The starting design is an antibody Fv directed at an FCD domain-containing protein from Actinomycetes, and modelling finds no reliable way to seat it on that target. All structures and outcomes here come from computation, with none measured in an experiment.

Target sequence: MGWADHYRRRDALDAVLSDARRDPSAPLIVDPDVFGSLHELLLALDHRWQNKLTARMESARLDGHMDEDRVTAELAAEEPVLRAVLDAHLSLGSYRTVGMTP

Starting design: VH: QVQLVQSGAEVKKPGASVKVSCKASGYTFTVYYMNWVRQAPGQGLEWIGWILFSDGATKYNEKFKGRVTMTRDTSISTAYMELSRLRSDDTAVYYCATISVSKPLGWDYWGQGTLVTVSS VL: DIQMTQSPSSLSASVGDRVTITCKASQNIKDSLAWFQQKPGKAPKALIYSASNLHSGVPSRFSGSGSGTDFTLTISSLQPEDFATYYCQQRDNGLRTFGQGTKLEIK

In silico complex, binder last:
């Protein structure tokens, strides 16, 4: 990804989260110049979540503190709009089925 | 769908080693690290250690230090636990476990368990 | 090393009963305590993290409380599927320590 494309995608994600603040469950506005689909946008938001969580896990490890459930909960409290958008829109209907039928 | 699939049951003699594998599958599942836990027949759960997938860093229960080695192969999303100089009291079911860091968030996943029997 | 002691070791109860299980740490572990449920022949299942937070998909009849050294798991109205062995686990020092378990049996 080129330098200009990186900033354009980052800015687009920030705009989505800013717009979603009032109602994270409302339909998301997908910029067709940046994302090919709603699915692609949601995967980009999930990737941002995973990157932030990876950084937090690494910091917790360096502090001698490896409680992944706590680290995850703390990030959710610090990034409530991102978490709420992902919870409302990233439909993994099968995730409840997977968790019940492994 | 997310699953942790472990290698099959093993029968070993005292003094041997065993290497148990745990493969994570699922396109949206990312493994940060893997815990290993064992349970001897009729007994409680015993934590063995964890391995971090990003750099291979490990932490071991002192009871097993010197006999346990955990490794991982990130290209196939697989963790390994090797226990050496086996004794009869190492007979147990060995589990791998992790949590999901995407959807569903915070949902725990355990492998099916691998029975390791150590007998002369 | 942090030791975890559960009480009682076993408990008999009837469907509909309120059940409490306690876990005591040998030193202050703040709220870094998890609870697990295990049925015979099955892998454990996480119930509670950070002393009081339910994992996804766990019924609301389960609750956890406590901090420091003394922790409690409560089942407000016991259901048939709740007969199992319960374990606490400390997570405070970068290590993990399970309690010895509490077997909950049908009366």
């Amino acid at each position: 990804m080129g330098w200009a494309d990186h900033y354009r995608r980052r800015d687009a994600l920030d705009a989505v989260l800013s717009d979603a603040r009032r109602d994270p469950s409302a339909p998301l506005i997908v910029d067709p110049d940046v994302f090919g689909s709603l699915h692609e946008l949601l995967l980009a938001l999930d990737h941002r979540w995973q990157n932030k969580l990876t950084a937090r896990m690494e910091s917790a490890r360096l502090d001698g503190h490896m409680d992944e459930d706590r680290v995850t909960a703390e990030l959710a409290a610090e990034e409530p709009v991102l978490r709420a958008v992902l919870d409302a829109h990233l439909s993994l209907g099968s995730y409840r089925t997977v968790g019940m039928t492994p | 769908q997310v699953q942790l699939v472990q290698s099959g049951a093993e029968v070993k003699k005292p003094g041997a080693s065993v290497k148990v594998s745990c493969k994570a599958s699922g396109y949206t599942f990312t493994v940060y690290y893997m815990n290993w836990v064992r349970q001897a027949p009729g007994q409680g759960l015993e934590w063995i250690g964890w391995i971090l997938f990003s750099d291979g860093a490990t932490k071991y229960n002192e009871k097993f230090k010197g006999r346990v080695t955990m490794t991982r192969d990130t290209s196939i999303s697989t963790a390994y636990m090797e226990l050496s100089r086996l004794r009869s009291d190492d007979t147990a079911v060995y589990y791998c476990a992790t949590i999901s860091v995407s959807k569903p968030l915070g949902w725990d996943y355990w492998g099916q368990g691998t029975l390791v029997t150590v007998s002369s | 090393d942090i030791q975890m002691t559960q009480s009682p070791s076993s408990l008999s109860a009837s469907v509909g009963d309120r059940v409490t299980i306690t876990c005591k740490a040998s030193q202050n572990i703040k709220d870094s305590l998890a609870w697990f449920q295990q049925k015979p022949g099955k892998a454990p299942k996480a119930l509670i993290y950070s002393a009081s937070n339910l994992h996804s998909g766990v019924p609301s009849r389960f609750s956890g409380s406590g901090s420091g050294t003394d922790f409690t798991l409560t089942i407000s109205s016991l259901q048939p599927e709740d007969f199992a062995t319960y374990y606490c686990q400390q997570r405070d020092n970068g290590l993990r320590t399970f309690g010895q378990g509490t077997k909950l049996e049908i009366k």

Binder residues are marked VH or VL, and numbering runs sequentially along each chain rather than by an antibody scheme. Each variant is made from, and compared with, the best design so far, called the template.

## Variant 1: VL Arg96

Rate phenylalanine in place of VL Arg96 as positive, negative, or null for predicted affinity.

Result: Negative, most likely. The mutation exchanges a positive charge in CDR-L3 for a nonpolar ring. Neither design has a dependable placement on the target, so contacts cannot explain the loss. The starting design remains the template.

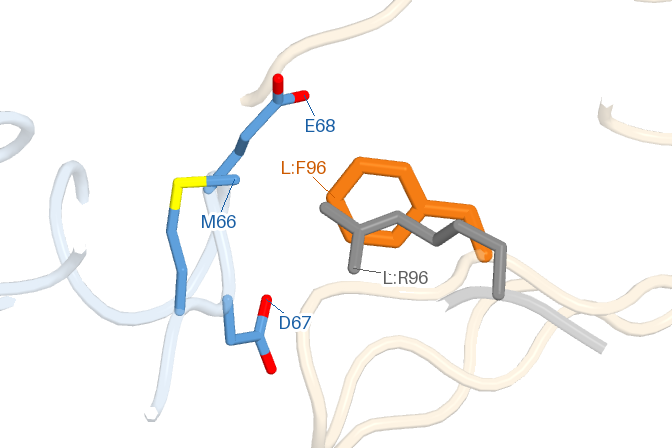
Phenylalanine in place of VL Arg96 near target Met66, Asp67 and Glu68, with the old side chain gray, the new one orange and target residues blue. In every panel, a dashed line is a polar contact in that particular model; a bond that most other predictions lack is treated as absent in the text.

## Variant 2: VH Thr30

Should histidine in place of VH Thr30 be considered a gain-of-binding mutation?

Result: No, the predicted effect is neutral. A larger polar side chain at this CDR-H1 position leaves the binder's placement just as uncertain, and threonine stays.

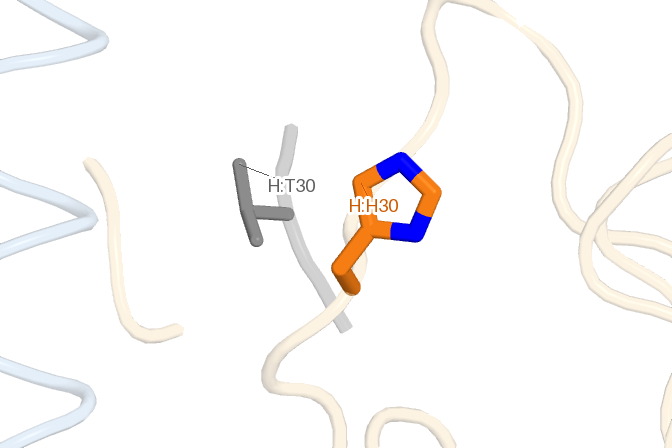
Histidine in place of VH Thr30, with the old binder overlaid on the new pose and no target residue near enough to draw.

## Variant 3: VH Trp50

Assuming a variant with methionine in place of VH Trp50 were built, would it beat the template at binding the target?

Result: Probably not; they are predicted to be about even. A flexible chain replaces a broad ring in CDR-H2, but the binder settles convincingly with neither. The template is unchanged.

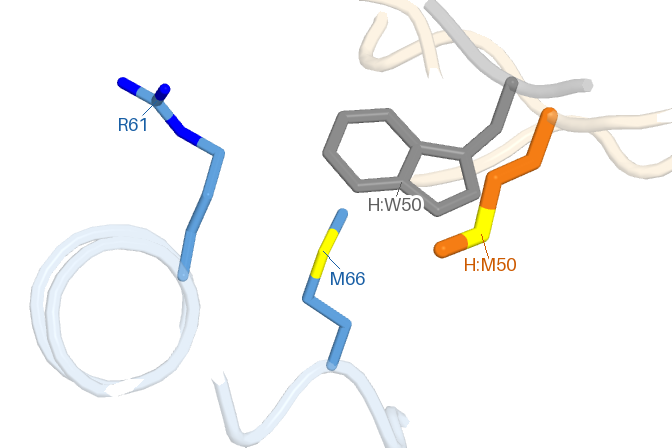
Methionine in place of VH Trp50, beside target Arg61 and Met66.

## Variant 4: VH Leu105 and VL Asp92

Is methionine in place of VH Leu105, together with glycine in place of VL Asp92, harmful or helpful?

Result: Neither, by the prediction. The first mutation keeps a CDR-H3 position hydrophobic, and the second removes a negative charge from CDR-L3. There is still no trustworthy interface to inspect, and neither mutation is kept.

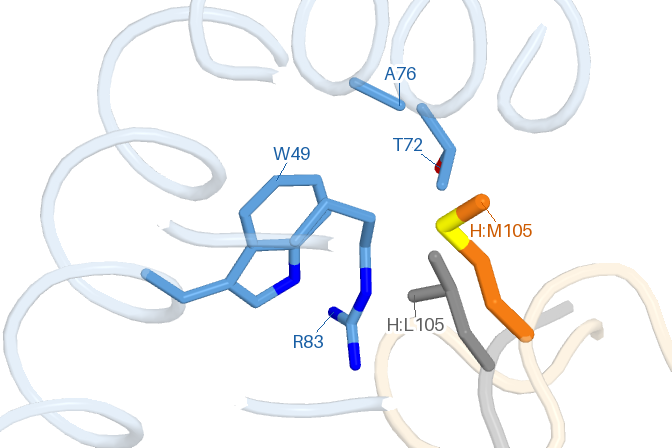
Methionine in place of VH Leu105, among target Trp49, Thr72, Ala76 and Arg83.

## Variant 5: VL Asn93

Rate threonine in place of VL Asn93 as positive, negative, or null for predicted affinity.

Result: Null, most likely. One small polar residue replaces another in CDR-L3, the binder's position stays unresolved, and asparagine is retained.

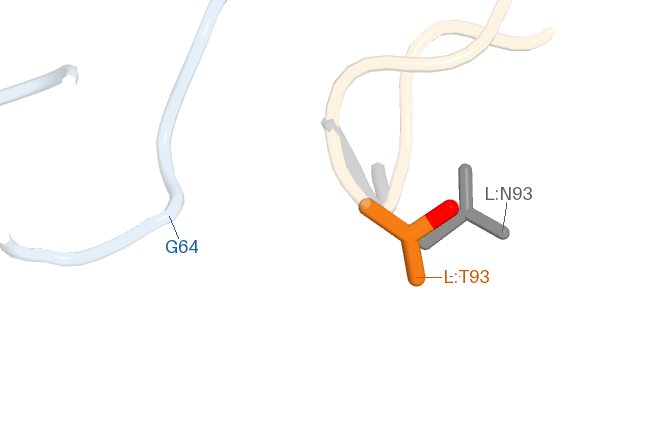
Threonine in place of VL Asn93, near target Gly64.

## Variant 6: VL Arg96

Should tyrosine in place of VL Arg96 be considered a gain-of-binding mutation?

Result: No, computed binding is about the same. Tyrosine avoids the penalty seen with phenylalanine, which hints that this position prefers some polarity, though no reliable contacts confirm it. Arginine stays.

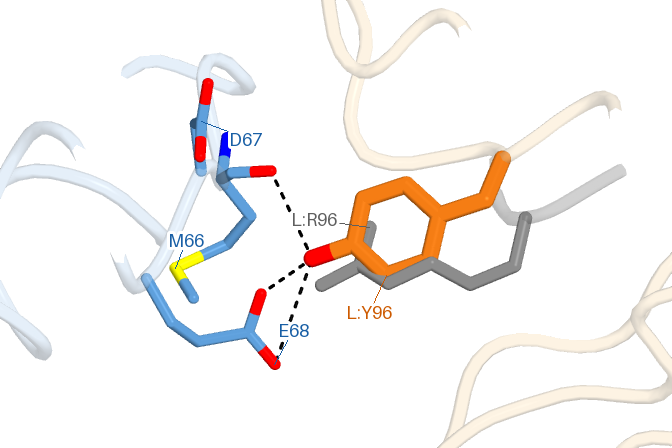
Tyrosine in place of VL Arg96, near target Met66, Asp67 and Glu68.

## Variant 7: VH Thr28

If a variant with tryptophan in place of VH Thr28 were built, would it outdo the template?

Result: Most likely, yes; it is predicted to bind better. The binder now takes up a defined position, with the new CDR-H1 ring lying against target Leu43, Asp46, Leu90 and Tyr95. Tryptophan can cover much more of this largely hydrophobic patch than threonine could, which plausibly anchors the Fv. This variant becomes the template.

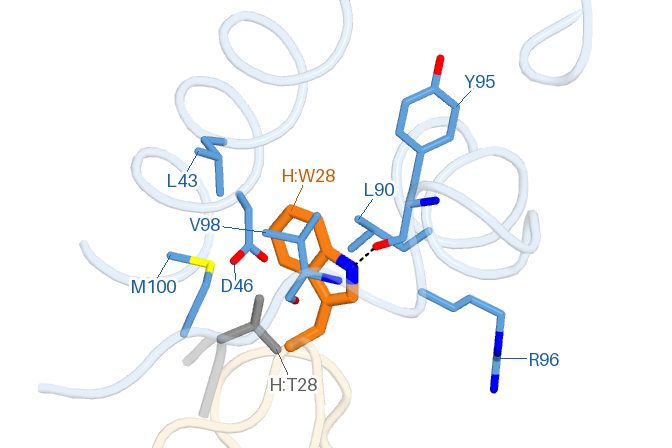
Tryptophan in place of VH Thr28, with target residues including Leu43, Asp46, Leu90 and Tyr95.

## Variant 8: VL Asp92

Is asparagine in place of VL Asp92 harmful or helpful?

Result: Harmful, the modelling suggests. In the template this CDR-L3 aspartate only grazes target His65, yet with the neutral amide the binder can no longer be placed reliably. So faint a contact does not account for the loss. Aspartate stays.

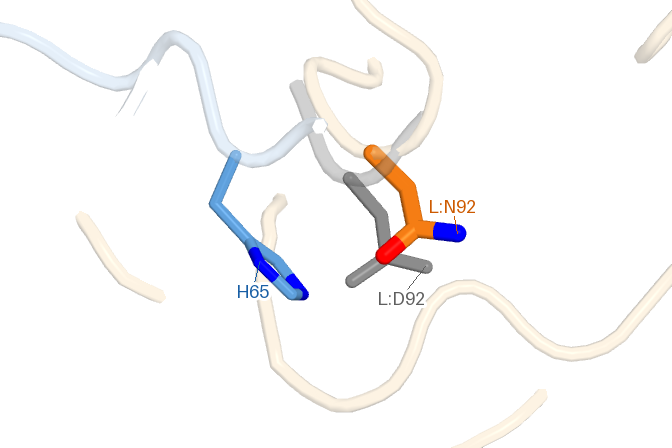
Asparagine in place of VL Asp92, next to target His65.

## Variant 9: VH Tyr32 and Gly106

Rate serine in place of VH Tyr32, combined with tyrosine in place of VH Gly106, as positive, negative, or null for predicted affinity.

Result: Negative, most likely. In CDR-H1, VH Tyr32 rests against target Thr54 and Met57 and hydrogen-bonds to the backbone of target Glu58. In CDR-H3, the VH Gly106 backbone hydrogen-bonds to target Asp69. With both mutated, the binder loses its defined placement. Serine may leave a gap, or the new tyrosine may crowd the loop, but the effects cannot be separated. Both are dropped.

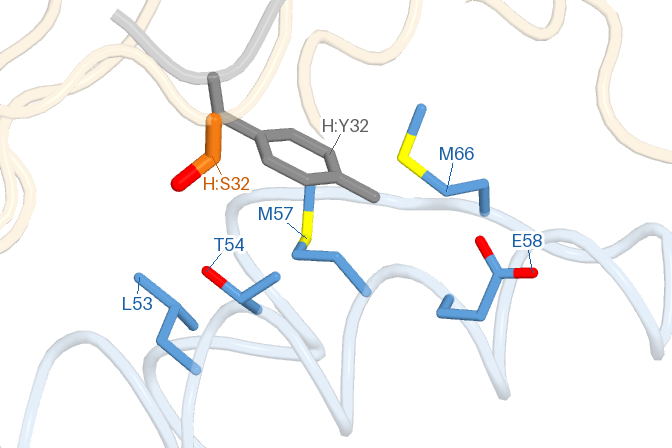
Serine in place of VH Tyr32, with target Leu53, Thr54, Met57, Glu58 and Met66.

## Variant 10: VL Arg91

Should lysine in place of VL Arg91 be considered a gain-of-binding mutation?

Result: Yes, and the predicted gain is large. This CDR-L3 arginine forms salt bridges with target Asp67 and Asp69. Lysine still lies against Asp67 but pairs with Glu68 and Asp69 of the same acidic stretch. Elsewhere, the VH Pro104 backbone gains a hydrogen bond to target Thr72. Since the charge is unchanged, the benefit probably comes from how lysine's compact tip fits among the carboxylates. The mutation joins VH Trp28 in the template.

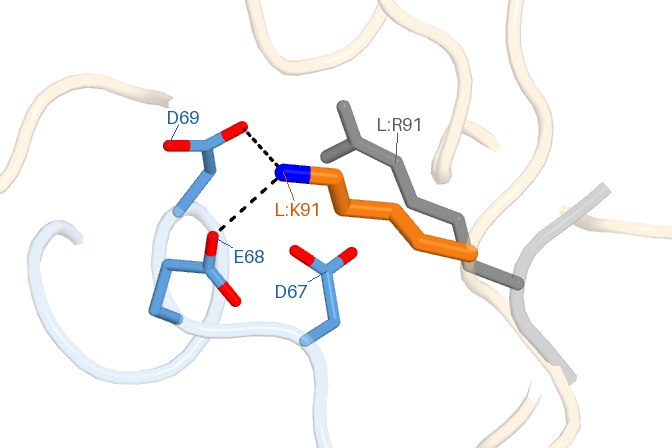
Lysine in place of VL Arg91, beside target Asp67, Glu68 and Asp69.

## Variant 11: VH Tyr32 and Tyr33

Assuming a variant were built with glutamine in place of VH Tyr32 and methionine in place of VH Tyr33, would it beat the template?

Result: Most likely, yes, by a wide predicted margin. VH Tyr32 leans on target Thr54, Met57 and Met66. Glutamine instead hydrogen-bonds to target Thr54 and to the side chain and backbone of target Gln50, while touching target Leu53. VH Tyr33 contacts target Met66 and hydrogen-bonds to target Glu68. Methionine gives up that bond but nestles against target Met57, Met66 and Glu68.

Nearby in CDR-H1, VH Tyr27 now touches and hydrogen-bonds to target His39, and VH Trp28 reaches target Leu42. In exchange, VH Val101 loses its packing against target Gln50, and VH Pro104 parts from target Leu53 and Thr72. The pair seems to match an amide to polar helix residues and a pliable nonpolar chain to the target's methionines, though neither mutation can be credited alone. Both enter the template.

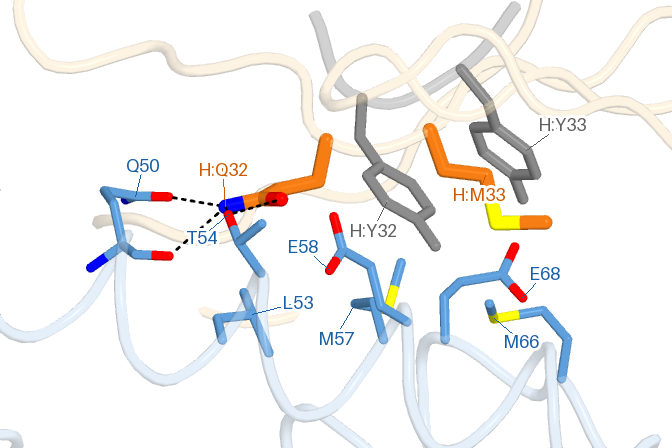
Glutamine in place of VH Tyr32 and methionine in place of VH Tyr33, with target residues including Gln50, Thr54, Met57, Met66 and Glu68.

## Variant 12: VH Pro104

Is alanine in place of VH Pro104 harmful or helpful?

Result: Harmful, as computed. The proline has no lasting contact with the target, and alanine merely brushes target Arg83 and Asp87. The binder shifts, however, losing hydrogen bonds from VH Asn35 to target Glu68 and from the VH Val101 backbone to target Trp49, along with the contact between VH Ile99 and target Asp69. Proline's rigid ring probably holds CDR-H3 in a useful shape, and it is retained.

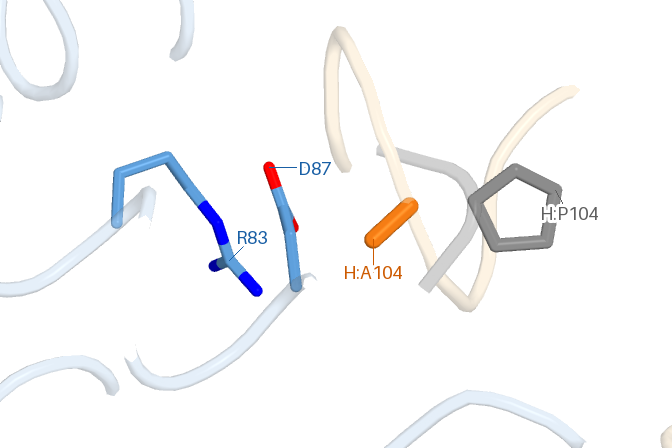
Alanine in place of VH Pro104, near target Arg83 and Asp87.

## Variant 13: VH Leu105

Rate asparagine in place of VH Leu105 as positive, negative, or null for predicted affinity.

Result: Negative, most likely. This CDR-H3 leucine tucks against target Trp49, Thr72 and Arg83, whereas asparagine finds no stable partner. VH Lys103 also loses its hydrogen bond to the target Asp87 backbone and its packing against target Leu90. The site appears to prefer a nonpolar side chain, in keeping with the methionine tolerated in variant 4, although that was a paired change in an unsettled binder. Leucine stays.

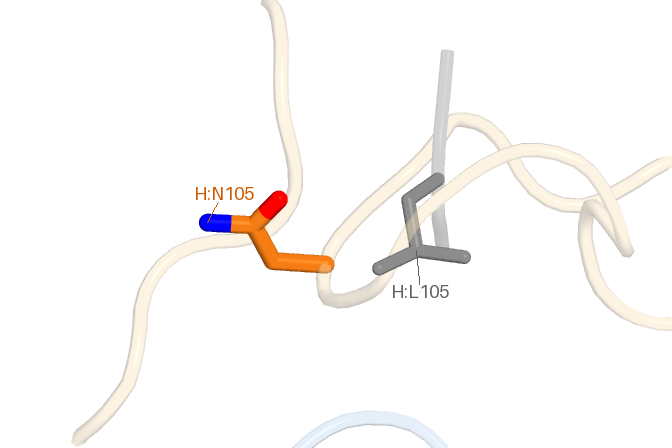
Asparagine in place of VH Leu105, with the old binder overlaid on the new pose and no target residue within drawing range.

## Variant 14: VH Ser54

Should arginine in place of VH Ser54 be considered a gain-of-binding mutation?

Result: No, predicted binding falls sharply. This CDR-H2 serine hydrogen-bonds to target Glu58. Arginine makes no salt bridge with that glutamate and lies against target Thr54 instead. The VH Val101 backbone gains a hydrogen bond to target Arg83, but VH Tyr27 lets go of target His39 and VH Lys103 no longer rests on target Leu90. Arginine is probably too long for the space and disturbs distant parts of the interface. The template keeps serine.

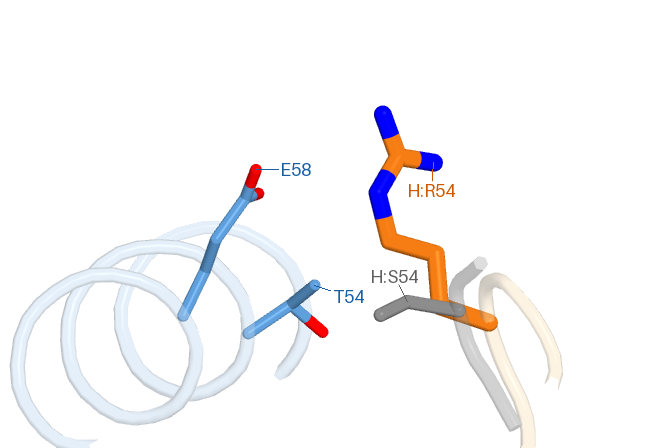
Arginine in place of VH Ser54, with target Thr54 and Glu58.

## Variant 15: VH Lys103 and Leu105

Would a variant built with glycine in place of VH Lys103 and asparagine in place of VH Leu105 beat the template?

Result: Probably not; it is expected to fall short. The lysine lies along target Asp87 and Leu90 and hydrogen-bonds to their backbones, while glycine only skims target Arg83 and Asp87. Asparagine again forfeits leucine's contacts with target Trp49, Thr72 and Arg83. Elsewhere in CDR-H3, VH Ile99 leaves target Asp69, and the VH Val101 backbone loses its hydrogen bond to target Gln50. Asparagine alone is already unfavorable, so glycine's share is unclear. Neither is kept.

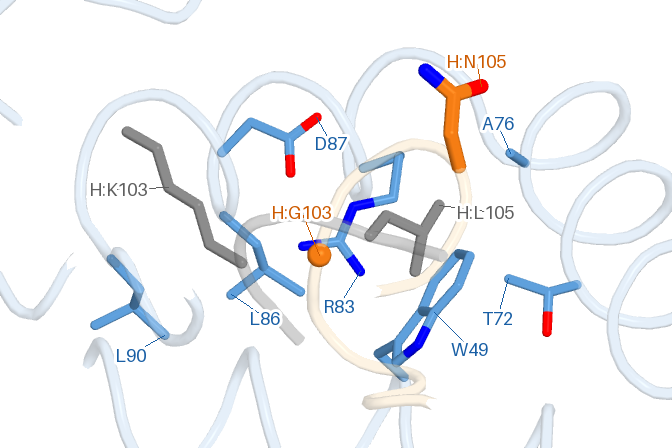
Glycine in place of VH Lys103 and asparagine in place of VH Leu105, with target residues including Trp49, Thr72, Arg83, Asp87 and Leu90.

## The final design

The best design overall is variant 11, which carries VH Trp28, VH Gln32, VH Met33 and VL Lys91. It is predicted to bind far better than the start, and its interface is modelled with confidence.

Final design: VH: QVQLVQSGAEVKKPGASVKVSCKASGYWFTVQMMNWVRQAPGQGLEWIGWILFSDGATKYNEKFKGRVTMTRDTSISTAYMELSRLRSDDTAVYYCATISVSKPLGWDYWGQGTLVTVSS VL: DIQMTQSPSSLSASVGDRVTITCKASQNIKDSLAWFQQKPGKAPKALIYSASNLHSGVPSRFSGSGSGTDFTLTISSLQPEDFATYYCQQKDNGLRTFGQGTKLEIK

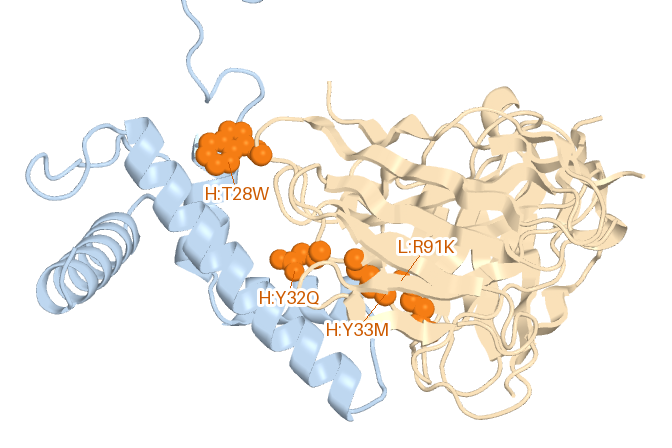
The whole final complex, with the target pale blue, the binder pale orange and the side chains that differ from the start as orange spheres.

## What this target wants

In CDR-H1, the predictions favor a large aromatic residue at VH 28 to cover target Leu42, Leu43 and Leu90. They also favor, as a pair, an amide at VH 32 for target Gln50 and Thr54 and a flexible hydrophobic chain at VH 33 for target Met57 and Met66.

The target's acidic stretch of Asp67, Glu68 and Asp69 is best met by lysine at VL 91, supported in the final model by a salt bridge from VL Arg96 to target Glu68. CDR-H3 fares best with proline at VH 104 and a nonpolar side chain at VH 105, while VH 54 suits a small hydrogen-bonding residue facing target Glu58.

The predictions argue against a long, charged arginine at VH 54, alanine at VH 104, asparagine at VH 105 or VL 92, phenylalanine at VL 96, and serine at VH 32 combined with tyrosine at VH 106.